Mutating a Minibinder Against a GIY-YIG Domain Protein from Nitrosotalea

The surface covered by this binder lies on a GIY-YIG domain-containing protein from Nitrosotalea, where a loop bearing a leucine and a phenylalanine runs into a helix rich in charged side chains. The binder is a helical protein of 63 residues. Every structure and outcome here is a model's prediction of the interface, and none has been measured in a laboratory.

Target sequence: MSYSDWMPFNKENIGKVPIKAGVYFLGSEHETTYIGASNNIHERLEEHMNSTDVCIKGTVSFCYHETLFPEAEEEKQLTAFQYEHGRLPKCNKSK

Starting binder sequence: MRLTDENLEEVLDESAVQYEYEVYGIDINDPEDRKFFIKAANRYFETNDFKGMRRRLREYKEQ

Backbone model:
């Protein structure tokens, strides 16, 4: 399956996210600030919308990708990010 | 979700699925390896135990 387009991080767009296992990217202006995985990406994105974490609260956009193995895809994406940038995404500091 | 021998072909092109069997040296075209992978993946879906799935895949190839 392909990744979704980046879209504004708001209640309306999160409402369109399927109740499925997958990974999601949070970001600002298409720069990724958080990579996460869940067996229910709809619910997890709702949790982030209501987050009190200052870093997560700065999110302006997101995209997602359905996958049967969300943890494996998350690990792959975090590893690739770390290889390319020398660090985790700024909001993934305790992964 | 429940994987079967029949529906596995529909999902084998997912990079995350490929990663899990390739990392442990599981040959998805070998009937015994394929059967073991399906069983391990289905247990993961039922239990949400990702580390358990990886442990089982690793131990299967190490024997």
């Amino acid at each position: 399956m392909s990744y979704s387009d980046w879209m504004p991080f708001n209640k309306e767009n999160i409402g369109k996210v399927p109740i499925k296992a997958g990974v999601y990217f949070l970001g600002s202006e298409h720069e990724t600030t958080y990579i996460g995985a869940s067996n229910n990406i709809h619910e997890r994105l709702e949790e982030h919308m209501n987050s009190t974490d200052v870093c997560i609260k700065g999110t302006v956009s997101f995209c997602y990708h359905e996958t049967l193995f969300p943890e494996a895809e998350e690990e792959k994406q975090l590893t690739a990010f770390q290889y390319e940038h020398g660090r985790l995404p700024k909001c993934n500091k305790s992964k | 979700m429940r994987l079967t021998d029949e529906n596995l072909e529909e999902v084998l092109d997912e990079s995350a699925v490929q990663y899990e069997y390739e990392v442990y040296g599981i040959d998805i075209n070998d009937p015994e390896d394929r059967k073991f992978f399906i069983k391990a993946a289905n247990r993961y879906f039922e239990t949400n135990d990702f580390k358990g799935m990886r442990r089982r895949l690793r131990e299967y190839k190490e024997q």

On the target, Thr67, Leu68 and Phe69 lie in the loop, and Glu71, Ala72, Glu73, Glu75 and Lys76 in the helix. Lower-numbered residues belong to the binder unless assigned to the target. Each trial makes one mutation in the parent, the best design so far, and a mutation is carried forward only where stated.

Trial 1. Y44M replaces a tyrosine in the binder's third helix that rests against Phe69 and forms a hydrogen bond with Glu71. The variant is predicted to bind more weakly, and the model cannot place it reliably. Methionine is hydrophobic but has neither ring nor hydroxyl, so it probably cannot serve both target residues.

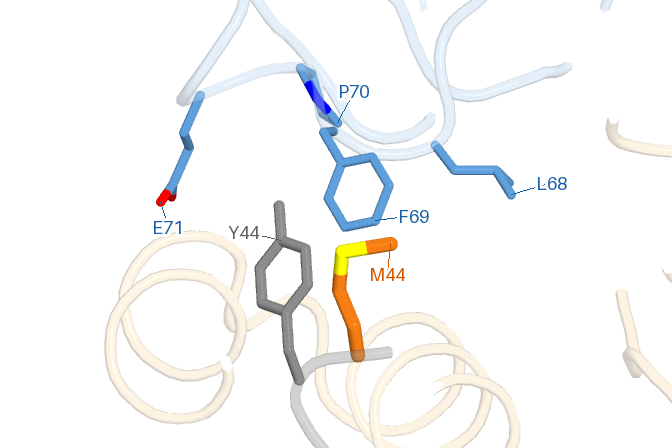
Y44M near target Phe69 and Glu71, with the old side chain gray, the new one orange and target residues blue. The close-ups each come from a single predicted structure, whose polar contacts are dashed; only those that persist from model to model count as bonds in the text.

Trial 2. Ala16, in the second helix, lies against Glu73, and A16R puts a long, positive side chain there. The modelled interaction gets weaker, and the binding position becomes uncertain. Although arginine could pair with glutamate, the space may be too tight for it, and the positive Lys76 is also nearby.

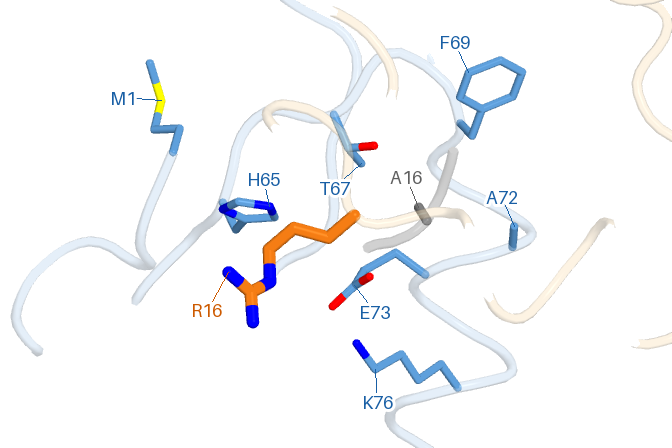
A16R near target Phe69, Ala72, Glu73 and Lys76.

Trial 3. E20R reverses the charge of a second-helix residue that contacts Phe69 and Ala72. Predicted binding is essentially unchanged. Arg20 keeps Ala72, leaves Phe69 and forms a salt bridge with Glu75. Elsewhere, Tyr19 meets Lys76, while Glu14 loses its hydrogen bond to Thr67. The gains and losses appear to cancel.

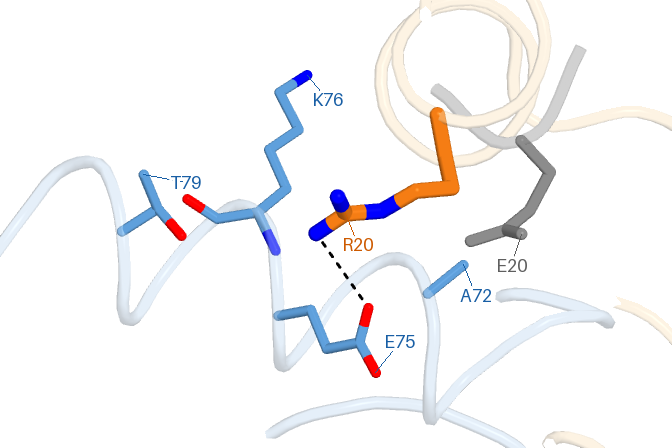
E20R near target Ala72, Glu75, Lys76 and Thr79, with the parent laid onto the variant's pose.

Trial 4. Phe37, in the third helix, meets the ring of Phe69. The mutation F37R is computed to be unfavorable, and no dependable arrangement of the complex emerges. A charged group is probably a poor fit among the nonpolar side chains surrounding that ring.

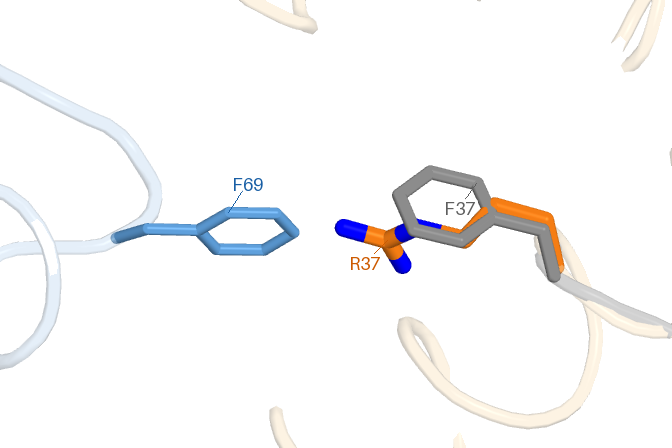
F37R beside target Phe69, with the variant laid onto the parent's pose.

Trial 5. F50L shrinks a fourth-helix side chain that covers Glu71 and Ala72. This design is predicted to bind worse, with its placement left in doubt. Leucine preserves hydrophobicity, which suggests that the reach or flat face of the ring matters against the target's helix.

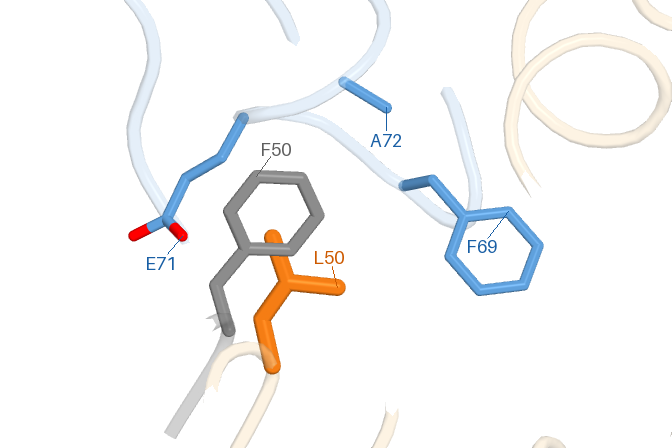
F50L near target Phe69, Glu71 and Ala72.

Trial 6. F37M exchanges the phenylalanine touching Phe69 for a flexible, nonpolar chain. The modelled interaction holds about level. Met37 makes no lasting target contact, but Leu12 now reaches Phe69, and Ala16 meets Ala72 and Lys76. Val11 leaves Leu68, and the hydrogen bonds from Glu14 to Thr67 and from Ser15 to Lys76 disappear. A shift in the interface seems to compensate for the missing ring.

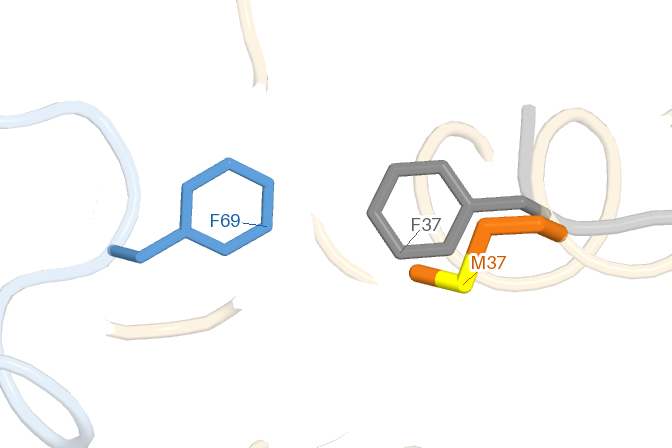
F37M beside target Phe69.

Trial 7. Arg54, in the fourth helix, forms a salt bridge with Glu75. R54Y is predicted to diminish binding, and the model finds no convincing fit. Tyrosine can donate a hydrogen bond, but the loss of the positive charge is a likely cost.

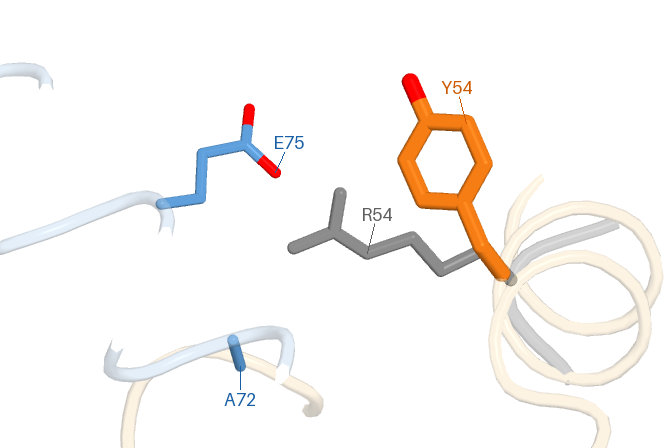
R54Y near target Ala72 and Glu75.

Trial 8. Y19W enlarges a second-helix aromatic residue that only grazes Glu75. The computed effect is roughly neutral. Trp19 lies against Lys76, whose long hydrocarbon stem can accommodate a ring, but this contact apparently adds little.

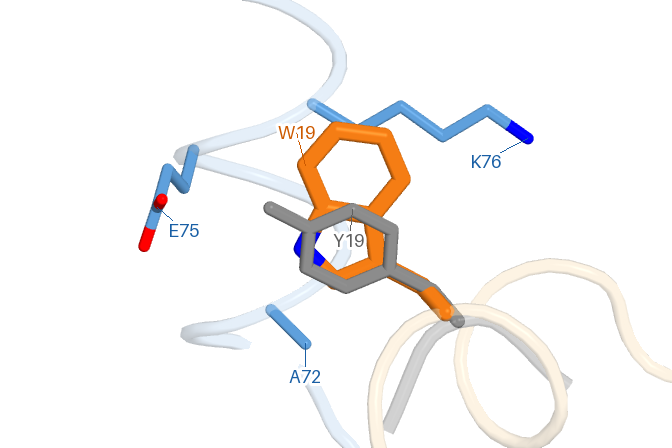
Y19W near target Ala72, Glu75 and Lys76.

Trial 9. Y24N puts a small polar residue in place of a second-helix tyrosine that has no regular contact with the target. The variant is predicted to bind far more tightly and becomes the parent. Asn24 also stays clear of the target, but Tyr19 now settles against Ala72 and Lys76. The effect seems indirect: removing the bulky ring may let the helix seat differently, though the contacts do not establish this.

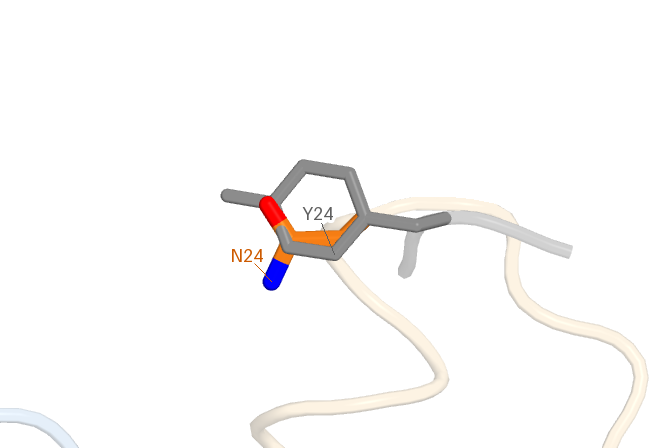
Y24N, with no target residue close enough to draw.

Trial 10. Phe45, in the third helix, presses against Leu68 and Phe69, and F45L trades its ring for a smaller, branched side chain. The modelled interaction gets stronger, so the parent now carries both Y24N and F45L. Leu45 only brushes those target residues. Lighter contact does not itself explain the gain, but leucine may relieve crowding while keeping the region hydrophobic.

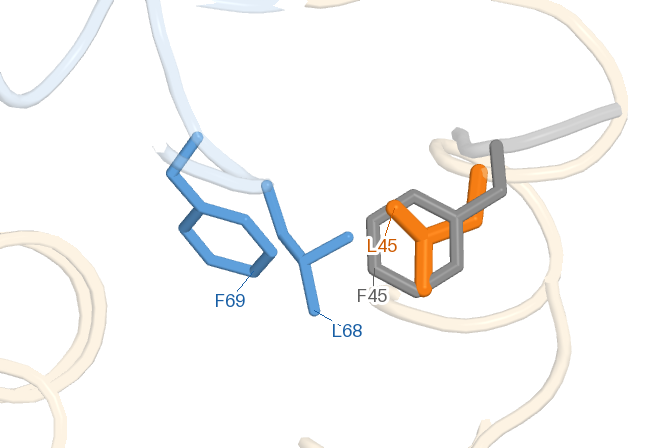
F45L beside target Leu68 and Phe69.

Trial 11. E62R reverses a charge near the end of the fourth helix, where the glutamate makes no persistent target contact. Predicted binding stays much the same. Arg62 is likewise out of reach, which probably explains the indifference. A new contact between binder Glu14 and the target's Met1 brings no evident benefit.

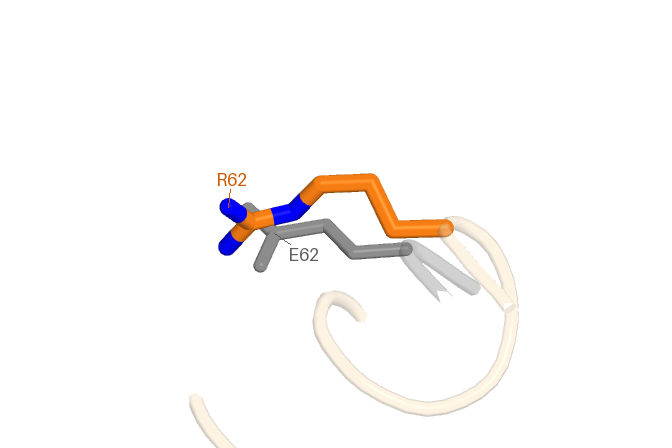
E62R, with no target residue close enough to draw.

Trial 12. L45S substitutes a small polar residue for the leucine at the edge of Leu68 and Phe69. The design is predicted to bind much more weakly and has no well-defined position on the target. Despite its light contact, leucine may fill hydrophobic space that serine cannot.

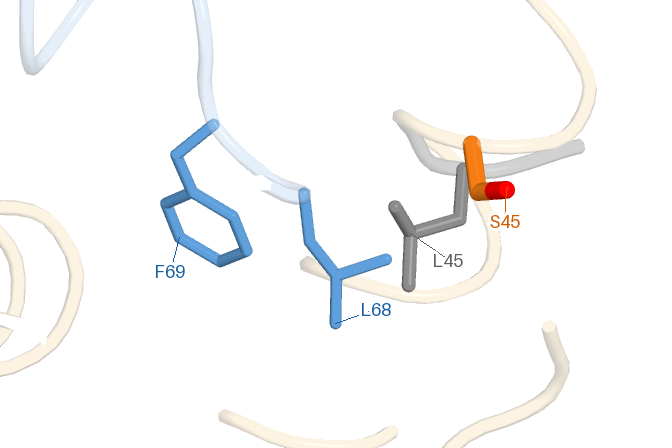
L45S beside target Leu68 and Phe69.

Trial 13. L45A trims the same leucine, which skims Leu68 and Phe69, to a methyl group. The mutation is computed to be strongly unfavorable. Ala45 maintains no contact with the target. Since alanine is nonpolar and suits helices, lost volume is the likeliest cause.

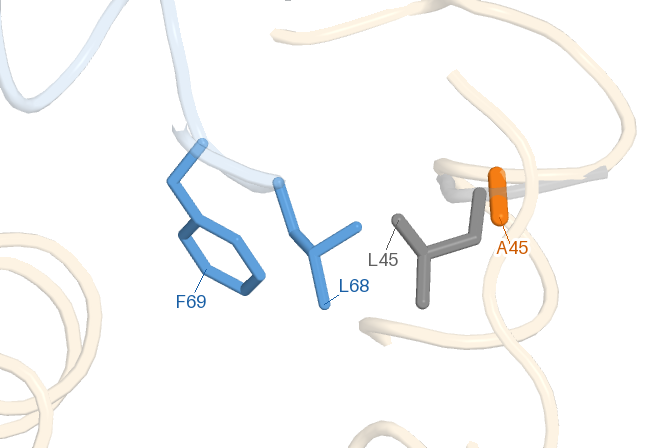
L45A beside target Leu68 and Phe69.

Trial 14. A16K introduces lysine at the alanine that abuts Glu73. Predicted binding becomes far worse, and the model cannot settle on a complex. Both long, positive residues tried here fare poorly, suggesting that a close fit matters more than a possible charge pair.

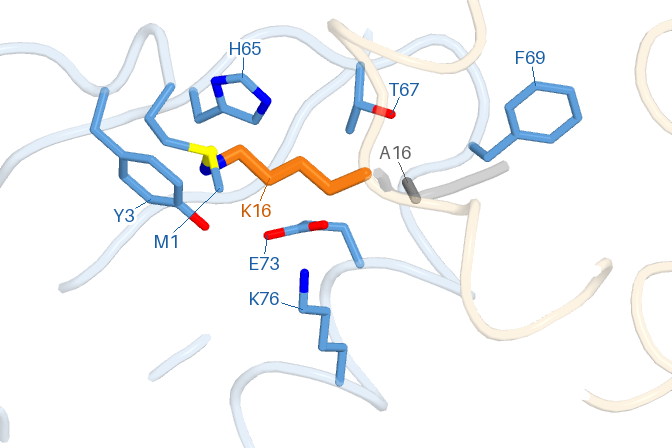
A16K near target Thr67, Phe69, Glu73 and Lys76.

Trial 15. F37Y adds a hydroxyl to the ring that contacts Phe69. The modelled interaction weakens, and Tyr37 retains only a glancing contact with Phe69. Methionine was tolerated in the earlier parent whereas arginine was not, so this position seems to dislike added polarity more than it needs a ring.

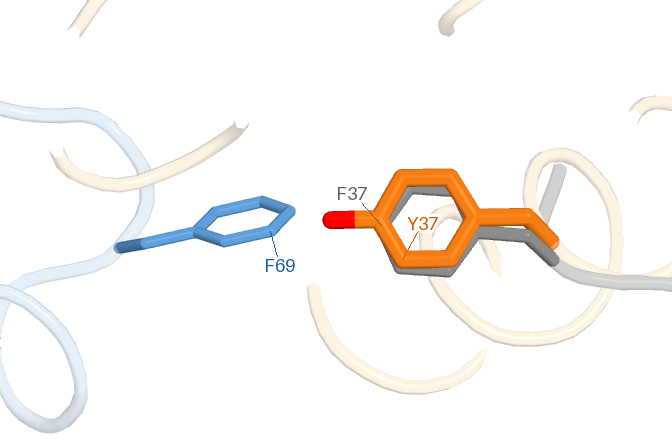
F37Y beside target Phe69.

Trial 16. The binder's Met1, in its opening loop, leans on Leu68. M1V is predicted to diminish binding sharply. Val1 scarcely reaches Leu68, and Val11 loses its own contact there. Methionine's length probably helps hold this small hydrophobic cluster together.

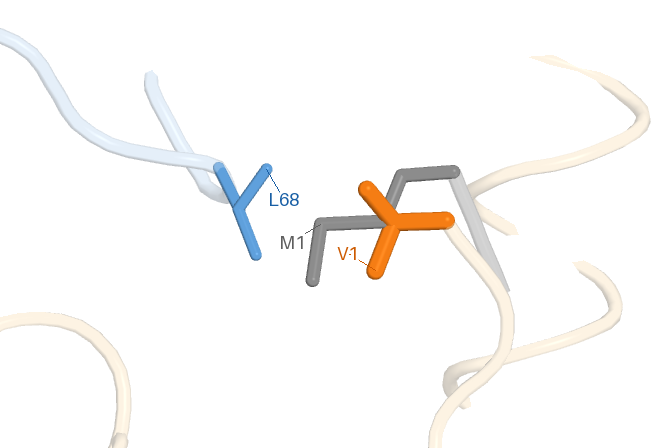
M1V beside target Leu68.

Trial 17. L45P places proline within the third helix, where leucine lightly meets Leu68 and Phe69. The variant is predicted to bind far worse, and its docking is unresolved. Like serine and alanine, proline offers less hydrophobic bulk, and it may also disrupt the helix.

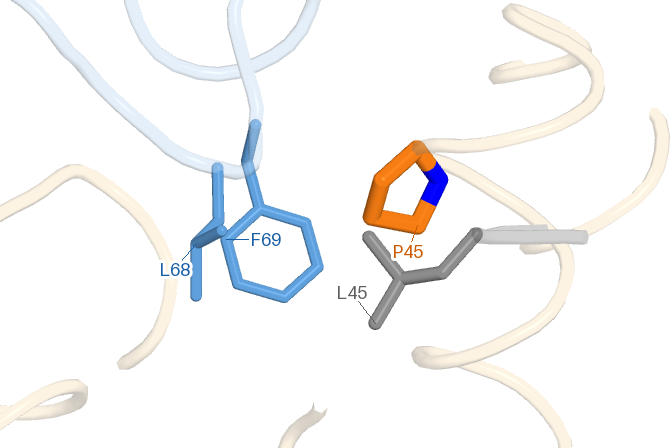
L45P beside target Leu68 and Phe69.

Trial 18. R54M replaces the arginine paired with Glu75 by a long, uncharged residue. The modelled interaction gets much weaker, with no trustworthy geometry to inspect. Neither methionine nor tyrosine can form the salt bridge, which points to charge as the important property.

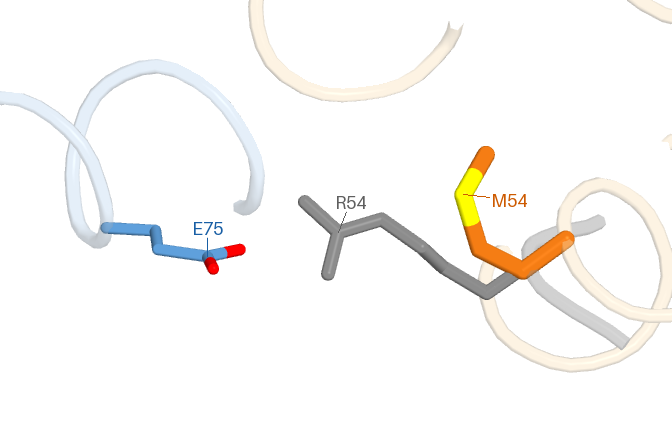
R54M beside target Glu75.

Trial 19. E14R reverses the charge of a loop residue that, in the current parent, makes only marginal contact with Thr67 and Leu68. The change is computed to be highly unfavorable, and the binder's placement is uncertain. Such faint contacts do not explain the size of the loss; glutamate may help shape the loop leading into the second helix.

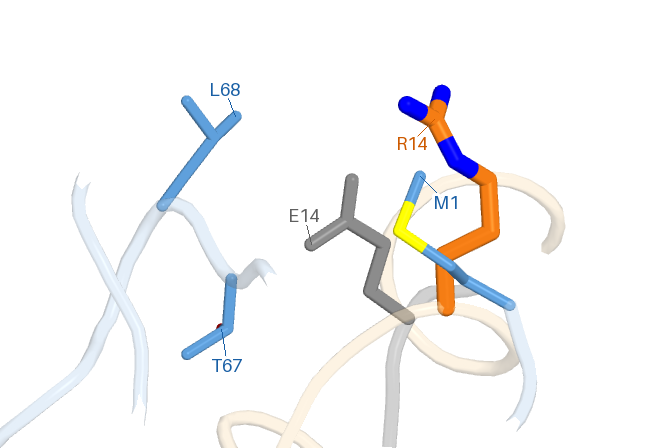
E14R near the target's Met1, Thr67 and Leu68.

The best design carries Y24N and F45L. It is predicted to bind far more tightly than the starting binder, and its interface is modelled with confidence.

Final binder sequence: MRLTDENLEEVLDESAVQYEYEVNGIDINDPEDRKFFIKAANRYLETNDFKGMRRRLREYKEQ

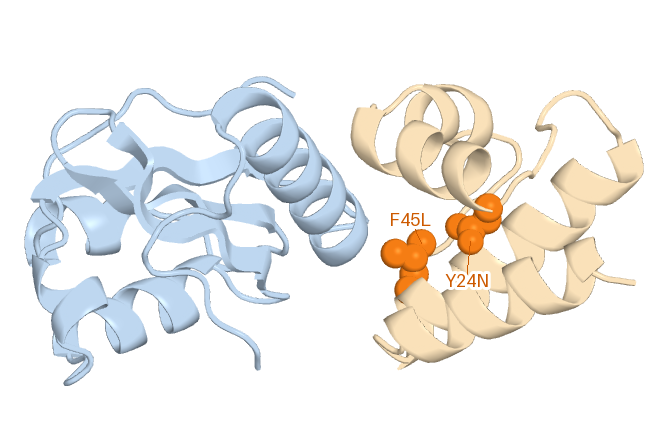
The final complex, with the target pale blue, the binder pale orange and side chains that differ from the start as orange spheres.

The predictions favor a binder that encloses the target's hydrophobic loop. In the final model, Val17, Glu20, Phe37, Tyr44 and Met53 surround Phe69, while the binder's Met1 and Val11 cover Leu68. The preferred side chains are long and nonpolar at position 1, nonpolar at 37, and hydrophobic and medium-sized at 45, where leucine does better than phenylalanine or smaller residues.

Along the target's helix, the predictions favor Tyr44 for its hydrogen bond to Glu71, an aromatic ring at 50 over Glu71 and Ala72, a small residue at 16 against Glu73, and Arg54 for its salt bridge with Glu75. Tyr19 spans Ala72, Glu75 and Lys76 and hydrogen-bonds to Glu75, while Ser15 hydrogen-bonds to Lys76. Away from direct contact, asparagine is preferred to tyrosine at 24. The changes to avoid are long, positive side chains at 14 or 16, polar groups at 37, shortening at 1 or 50, anything as small as alanine, serine or proline at 45, and loss of the tyrosine at 44 or the charge at 54.